The binder covered a surface of an Apilactobacillus N-acetyltransferase formed mainly by β-strands near the start of the chain, where isoleucine, alanine and tyrosine side chains lay among charged ones.

Target sequence: MQFSYDQENIYLIDNDYAIAKANFTVKNNILSINHIIVEKQYRGKGIARQLMLEVIKYSEKNNLLICPICEYAKMFFKHNSKYDHLLNN

Starting nanobody (VHH): QVQLQESGGGLVQAGGSLRLSCAASERPISELKLGWYRQAPGKEREFVATISRGGKADYADSVKGRFTISRDNAKNTVYLQMNSLKPEDTAVYYCAAKEARGELYRFYWGQGTQVTVSS

In silico complex, binder last:
């Protein structure tokens, strides 16, 4: 499995299939996490968490703060307070 | 389900230009979102440009103003015009087609074409 990026998305790719994505918008050095999608048969395998960690890595590399818009992202930061320094409150 | 073949890569001096082509077969590109990606040695594959079915182009910040993606549906071909090339643009360039699968995609990849920019 590998990550692939475009201007608004991080994809997790397995054998030519995007099995999950994180959709985001970057504006004024804030990365807003709009939507996390995991293919139904890949759910419950920690993939959404892997995507969140990759979003964090991308944000740190690019000196961005994070605004969690979607419910999964909000819950991730609620349960992982060690990343609170990245939040754009 | 779609086959992609890149061409037009090679060695070029910094400041020069190249035009990459990607010929598609077995399926019309009019049904697909298309893009170019690149991978330098020891680095991850990175986004360069995409073009929607309707012709809207998006670019990585590192290539904006220098690179232009286009499509010719009649020739079943997508292009990348690369101007003002820099040594940092040295990479294998991959053509990609994206087929929508709900809110996700199936990706089809070409074999890649080497672009080397000498200083």
């Amino acid at each position: 499995m590998q990550f692939s990026y475009d201007q608004e998305n991080i994809y997790l790719i397995d054998n030519d299939y995007a099995i999950a994505k994180a959709n985001f918008t970057v504006k004024n050095n804030i990365l807003s996490i709009n939507h996390i999608i995991v293919e139904k048969q890949y759910r419950g395998k920690g993939i959404a968490r892997q995507l969140m960690l990759e979003v964090i890595k991308y944000s740190e590399k690019n000196n961005l703060l994070i605004c969690p818009i979607c419910e999964y992202a909000k819950m991730f930061f609620k349960h992982n307070s060690k990343y609170d320094h990245l939040l754009n409150n | 389900q779609v086959q992609l073949q890149e061409s037009g890569g090679g060695l070029v001096q910094a400041g020069g230009s190249l035009r990459l082509s990607c010929a598609a077969s077995e399926r019309p590109i009019s049904e697909l979102k298309l893009g170019w990606y690149r991978q330098a040695p020891g680095k991850e594959r990175e986004f360069v440009a995409t073009i929607s079915r309707g012709g809207k182009a998006d670019y990585a910040d590192s290539v904006k103003g220098r690179f232009t993606i286009s499509r010719d549906n009649a020739k079943n071909t997508v292009y990348l015009q690369m101007n003002s090339l820099k040594p940092e643009d040295t990479a294998v360039y991959y053509c990609a087609a994206k087929e929508a699968r709900g809110e996700l995609y199936r990706f089809y990849w070409g074999q890649g074409t080497q672009v080397t920019v000498s200083s």

All structures and binding outcomes here were predicted by computation, and none was measured. Residues are numbered sequentially along each chain, without an antibody numbering scheme.

The starting design served as the first baseline. Its third complementarity-determining region (CDR3) ran along target residues D16 to K21, with backbone hydrogen bonds joining binder Y105 to target A18 and binder F107 to target D16.

## Variant 1: R101V and L104D

Binder R101 lay against target Y17 and formed a salt bridge with E39, while binder L104 touched target I19, A20, K21, I37 and E39. The R101V/L104D variant was predicted to underperform the baseline. No reliable binding pose emerged. Losing the salt bridge or placing a carboxylate near target E39 could each have been responsible.

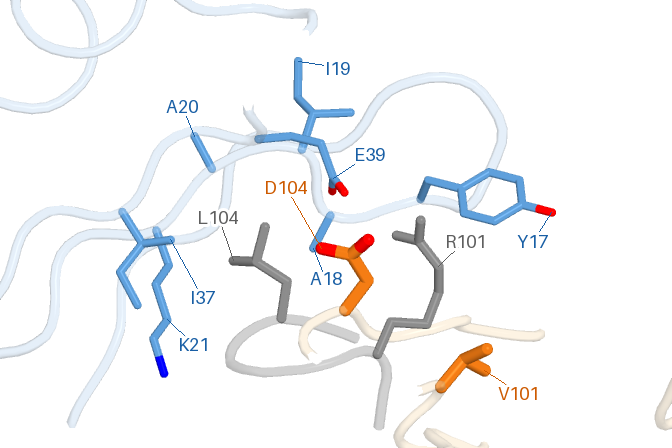
R101V and L104D overlaid on the earlier pose near target Y17, I37 and E39, with old side chains gray, new ones orange and target residues blue. Dashes in these pictures mark polar contacts in a single prediction; the discussion ignores those that don't recur across predictions.

## Variant 2: F107W

F107W enlarged a ring that rested on target Y11, I13 and A18. The computed outcome was negative for binding. The new contacts were uncertain, but the indole may have been too bulky for this site.

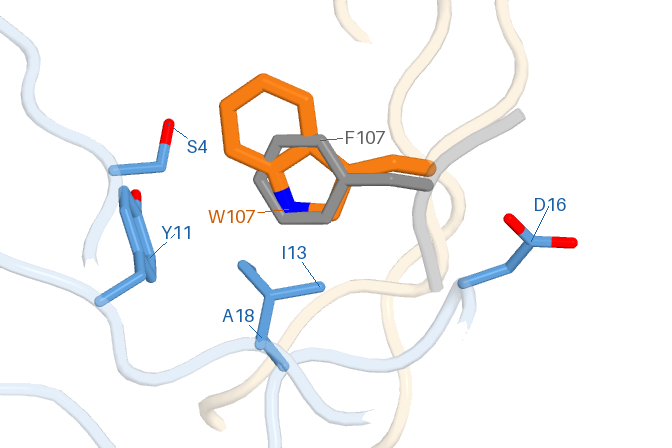
F107W with target Y11, I13, D16 and A18.

## Variant 3: L32F and E103G

Binder L32, in CDR1, had no stable target contact, whereas E103 touched target I37 and made a backbone hydrogen bond with K21. With L32F and E103G, the nanobody became a weaker predicted binder and could not be placed reliably. Glycine may have loosened CDR3, although an effect of L32F could not be excluded.

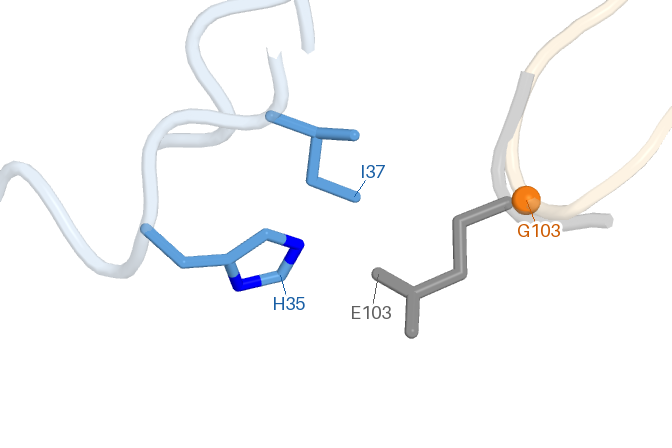
E103G with target H35 and I37.

## Variant 4: R101K and E103M

R101K kept a positive charge at the position paired with target E39, and E103M removed the binder's carboxylate beside target K21 and I37. Predicted binding fell short of the baseline, and the pose was unresolved. Lysine may have imitated arginine's flat guanidinium poorly, or the lost negative charge may have mattered.

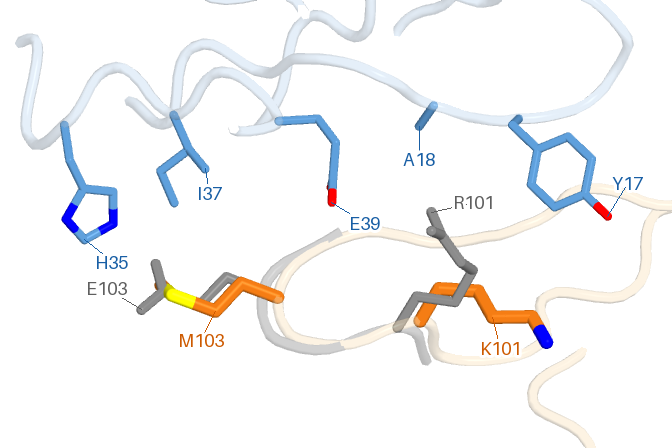
R101K and E103M with target Y17, I37 and E39.

## Variant 5: L104F and Y105L

L104F put a ring at the position touching target I19 through K21, while Y105L removed the ring that met target Y11. The pair was computed to be unfavorable for binding. No dependable contacts could be read, but the two sites probably required different side-chain shapes.

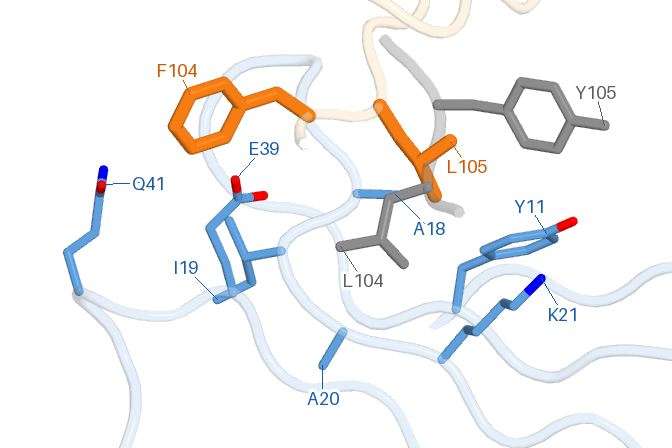
L104F and Y105L overlaid on the earlier pose near target Y11 and A18 through K21.

## Variant 6: A57T

Binder A57, in CDR2, made no lasting contact with the target. Introducing A57T gave a weaker predicted binder with no settled pose. The contacts did not explain this result.

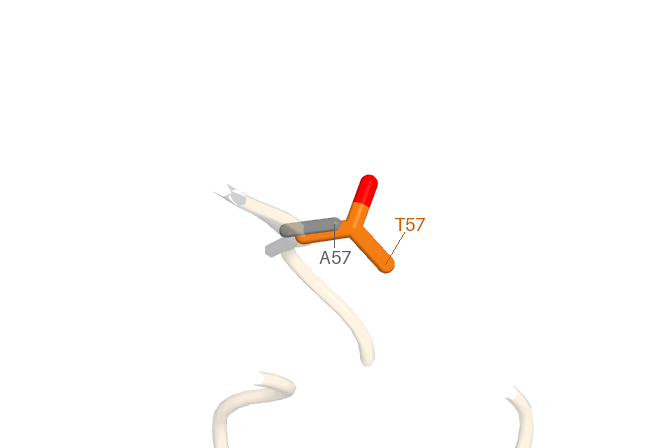
A57T, with no target residue near enough to be drawn.

## Variant 7: R101F

R101F replaced the arginine that touched target Y17 and paired with E39. This variant underperformed the baseline in the prediction, and its placement was uncertain. A phenyl ring can stack on tyrosine but cannot form a salt bridge, suggesting that the charge pair contributed.

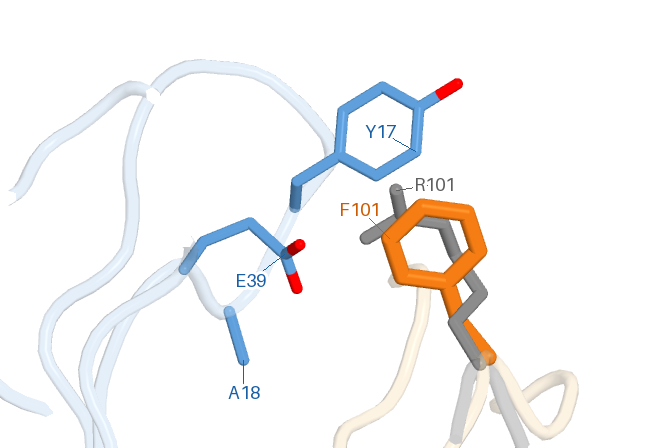
R101F with target Y17, A18 and E39.

## Variant 8: L104W

L104W put the largest aromatic side chain where leucine had met target I19 through K21, I37 and E39. The computed effect on binding was negative. No trustworthy pose was found, perhaps because the indole could not fit without displacing CDR3.

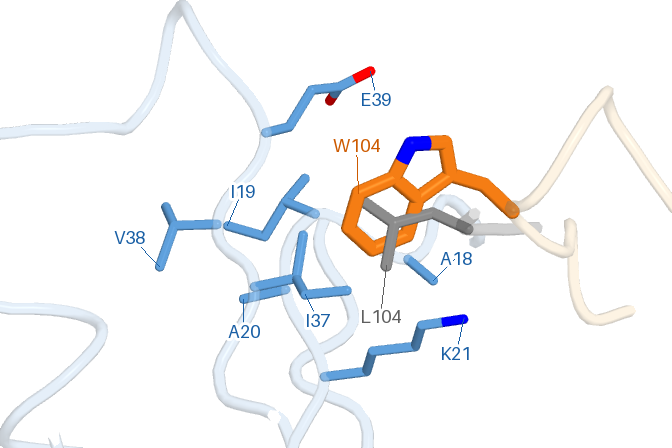
L104W with target I19 through K21, I37 and E39.

## Variant 9: L104T

L104T shortened the same leucine, beside target A20 and I37, and added a hydroxyl. With threonine in place, the nanobody was expected to bind more weakly. Its contacts were undefined, but a small, polar, β-branched residue probably covered this patch less well.

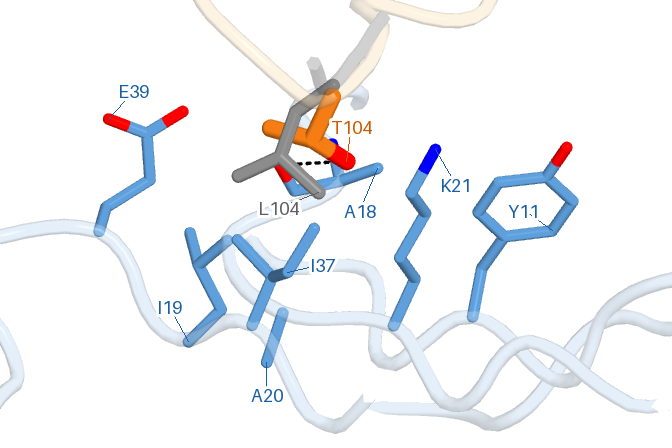
L104T with target Y11, A20, K21 and I37.

## Variant 10: L104V and F107Y

L104V shortened the side chain against target I37, and F107Y added a hydroxyl to the ring against target Y11, I13 and A18. Modelled binding was poorer than the baseline's, with no clear pose. Either valine's shorter reach or the cost of burying a hydroxyl could have accounted for this.

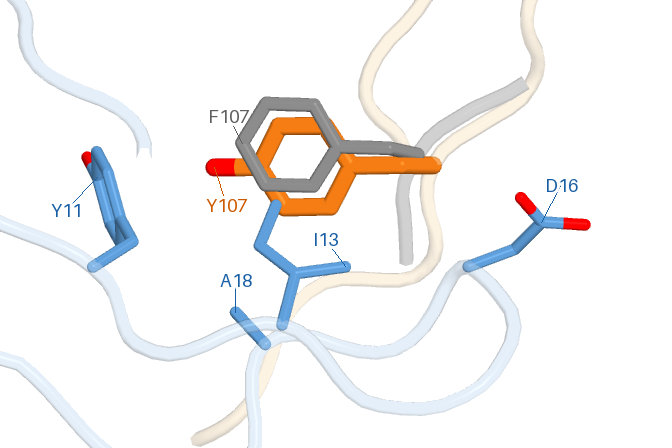
F107Y overlaid on the earlier pose near target Y11, I13 and A18.

## Variant 11: R106I

Binder R106 lay against target Y17 and hydrogen-bonded to it. The computed result of R106I was negative for binding, and the complex was poorly defined. Isoleucine may have lacked the length to lie along the tyrosine, and its side chain offered no hydrogen bond.

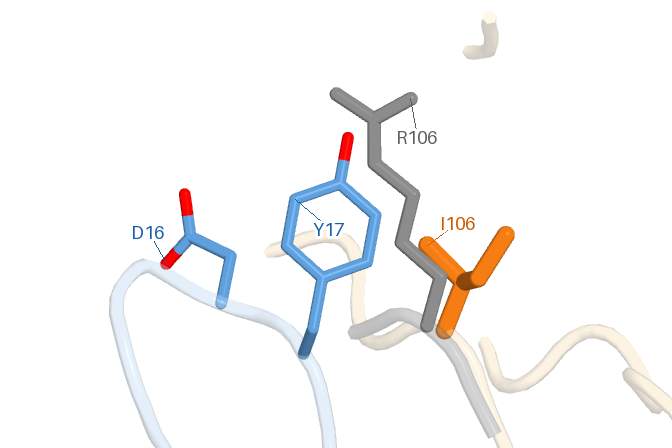
R106I with target D16 and Y17.

## Variant 12: R106Y and F107V

R106Y changed the residue against target Y17, and F107V removed the ring against target Y11, I13 and A18. Together they left a weaker predicted binder whose position was uncertain. Valine may have been too short, or tyrosine a poor substitute for the flexible arginine.

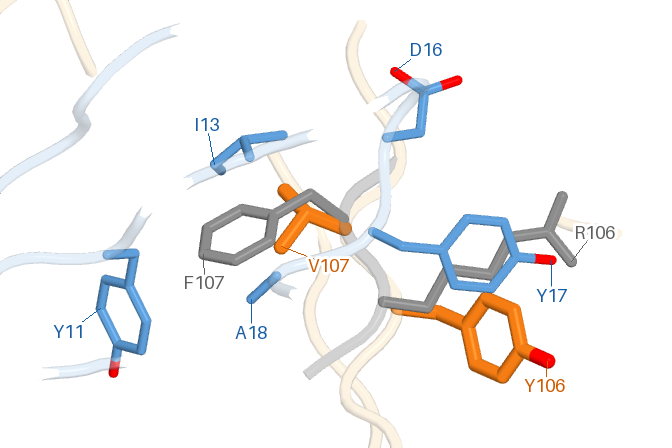
R106Y and F107V overlaid on the earlier pose near target I13, D16 and Y17.

## Variant 13: L104M and R106L

L104M placed an unbranched chain at the contact with target A20 and I37, while R106L removed the arginine bonded to target Y17. The variant was predicted to bind less well than the baseline. No reliable structure resulted, but hydrophobic character alone appeared insufficient at one or both positions.

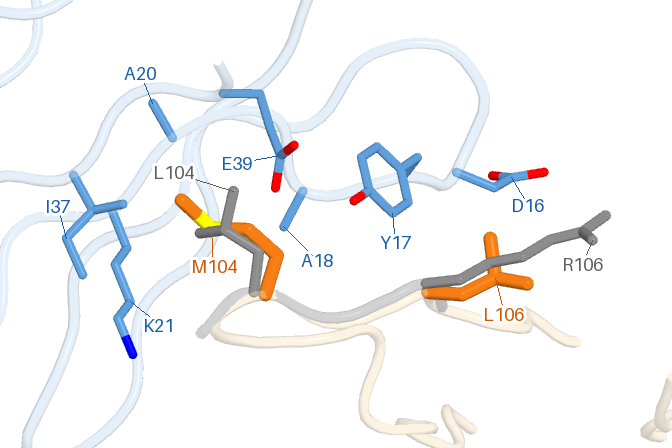
L104M and R106L with target Y17, A20, K21 and I37.

## Variant 14: Y105F

Y105F removed the hydroxyl from a residue that touched target Y11 and shared a backbone hydrogen bond with A18. The computed outcome was positive for binding, and this variant became the baseline.

F105 kept both interactions and also rested against target I13 and A18. Without the hydroxyl, the ring probably settled more readily among these nonpolar side chains. Binder E103 gained a salt bridge with target K21, and binder L104 reached target Y11. In the framework, E44 no longer lay near the like charge of target E54, and binder F47 lost contact with target D6 and Q7.

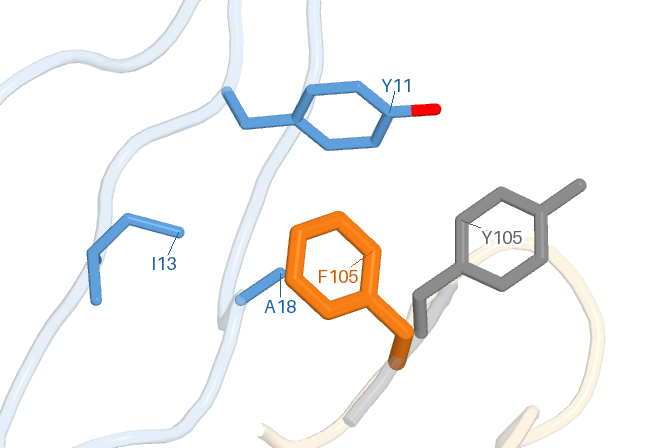
Y105F with target Y11, I13 and A18.

## Variant 15: E103D and F105Y

E103D shortened the side chain now paired with target K21, and F105Y restored the hydroxyl beside target Y11, I13 and A18. These mutations produced a weaker predicted binder than the new baseline, with no dependable pose. The reversion alone could have explained the loss, so the effect of aspartate remained unclear.

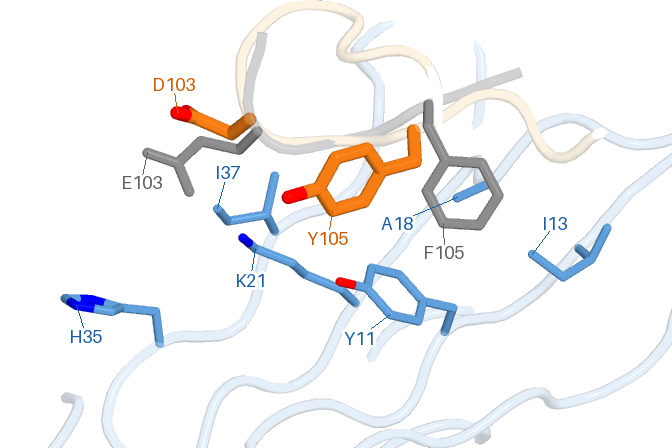
E103D and F105Y with target Y11, I13, K21 and I37.

## Variant 16: L104V

L104V trimmed a leucine that now touched target Y11, A18 through K21, I37 and E39. Predicted binding fell far below the baseline, and the new contacts could not be established. Because valine is also nonpolar, this single mutation suggested that leucine's length and branching mattered.

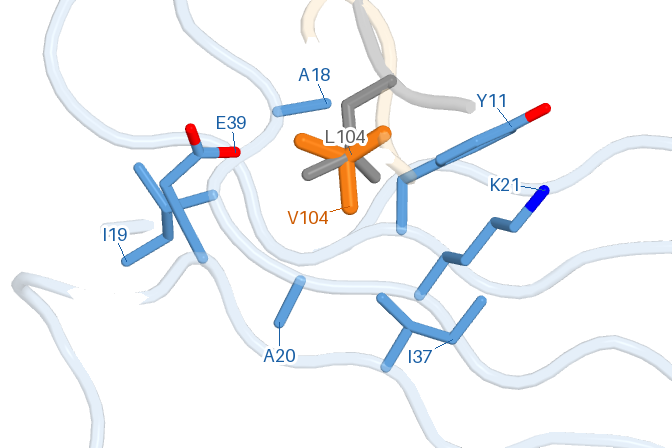
L104V with target Y11, A18 through K21, I37 and E39.

## Variant 17: F105H and F107R

In this baseline, binder F105 touched target Y11, I13 and A18, while binder F107 steadily contacted only target D16. F105H with F107R was computed to be strongly negative for binding, and no credible pose emerged. Although arginine might have paired with target D16, polar side chains probably suited the surface around target I13 poorly.

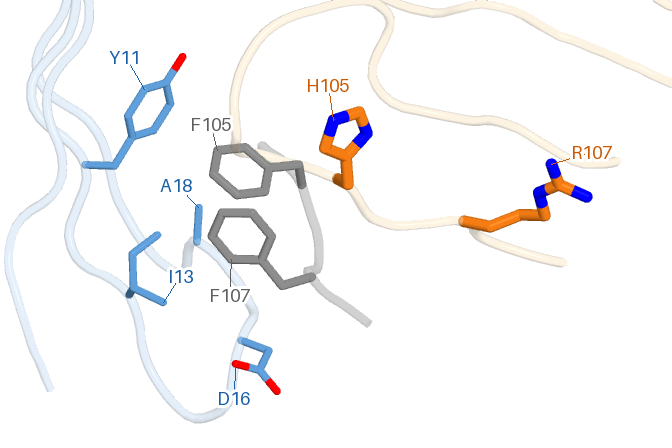
F105H and F107R with target Y11, I13, D16 and A18.

## Variant 18: L104F and F105Y

L104F enlarged the residue against target A20 and I37, and F105Y returned a hydroxyl to the ring against target Y11 and I13. The nanobody became a much weaker predicted binder and lacked a well-defined pose. Crowding at position 104 may have compounded the cost of the reversion.

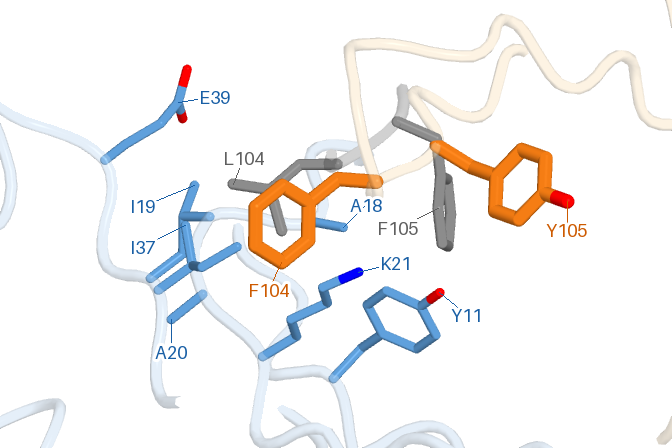
L104F and F105Y overlaid on the earlier pose near target Y11, A20 and I37.

## Variant 19: K98L and F107L

Binder K98, in CDR3, had paired with target D6 in the starting design but had no stable contact in the baseline. Binder F107 touched target D16 and bonded to its backbone. The K98L/F107L variant was predicted to outperform the baseline by a wide margin, and both mutations were kept.

L107 retained the backbone bond and fitted against target I13, D16 and Y17, whereas binder L98 made no steady contact. Binder K33 gained a salt bridge with target D6, and framework Y37 gained a hydrogen bond to target S4 and contact with I13. Binder R106 lost its hydrogen bond to target Y17. The smaller residue at 107 may have let the framework approach, and removing K98 may have left target D6 more available to binder K33. Neither mutation was tested alone, so the gain could not be divided between them.

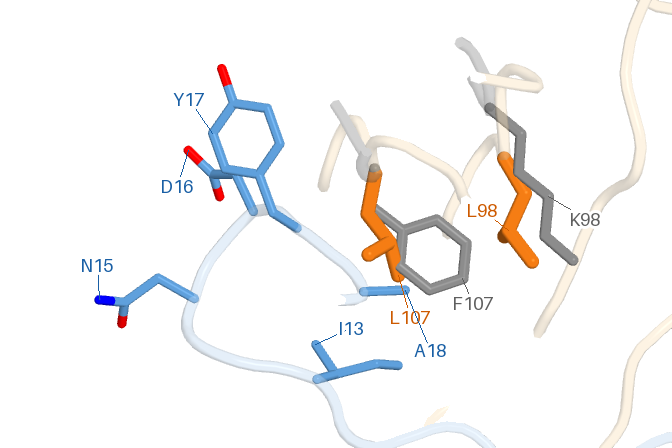
K98L and F107L with target I13, N15, D16 and Y17.

## The resulting design

The best design carried K98L, Y105F and F107L. It was predicted to bind far better than the starting nanobody, with a confidently modelled interface.

Final sequence: QVQLQESGGGLVQAGGSLRLSCAASERPISELKLGWYRQAPGKEREFVATISRGGKADYADSVKGRFTISRDNAKNTVYLQMNSLKPEDTAVYYCAALEARGELFRLYWGQGTQVTVSS

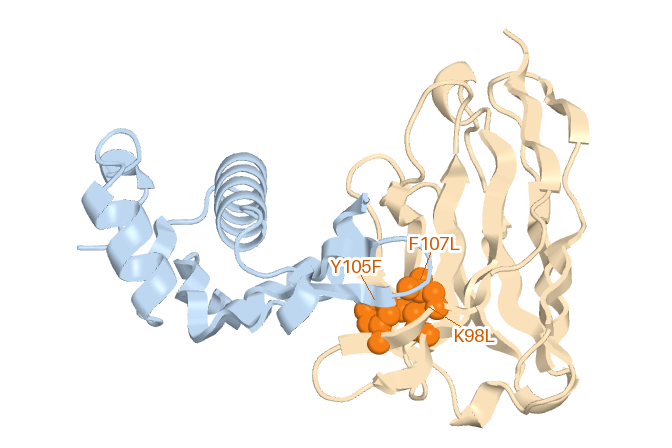
The final complex, with the target pale blue, the binder pale orange and the side chains that differ from the start as orange spheres.

The predictions favored a CDR3 held by backbone hydrogen bonds to target D16, A18 and K21, with closely fitting nonpolar side chains. These were leucine at binder position 104 over target A18 through K21, phenylalanine at 105 against target Y11 and I13, and leucine at 107, tested only alongside L98, against target I13 and Y17. Around them, the favored design paired binder R101, E103 and K33 with target E39, K21 and D6, respectively, and kept binder R106 against target Y17. Framework Y37, E44, F47 and W109, with CDR2 K56 and D58, extended the interface.

The predictions disfavored every variant that replaced binder L104, whether with a larger, smaller, unbranched or polar residue. They also disfavored a ring hydroxyl at 105, tryptophan at 107, threonine at 57, and the nonpolar replacements tried for R101 and R106. Variants with histidine at 105, polar residues at 107 or replacements for E103 also fared worse, although each of those mutations was tested only in combination with another.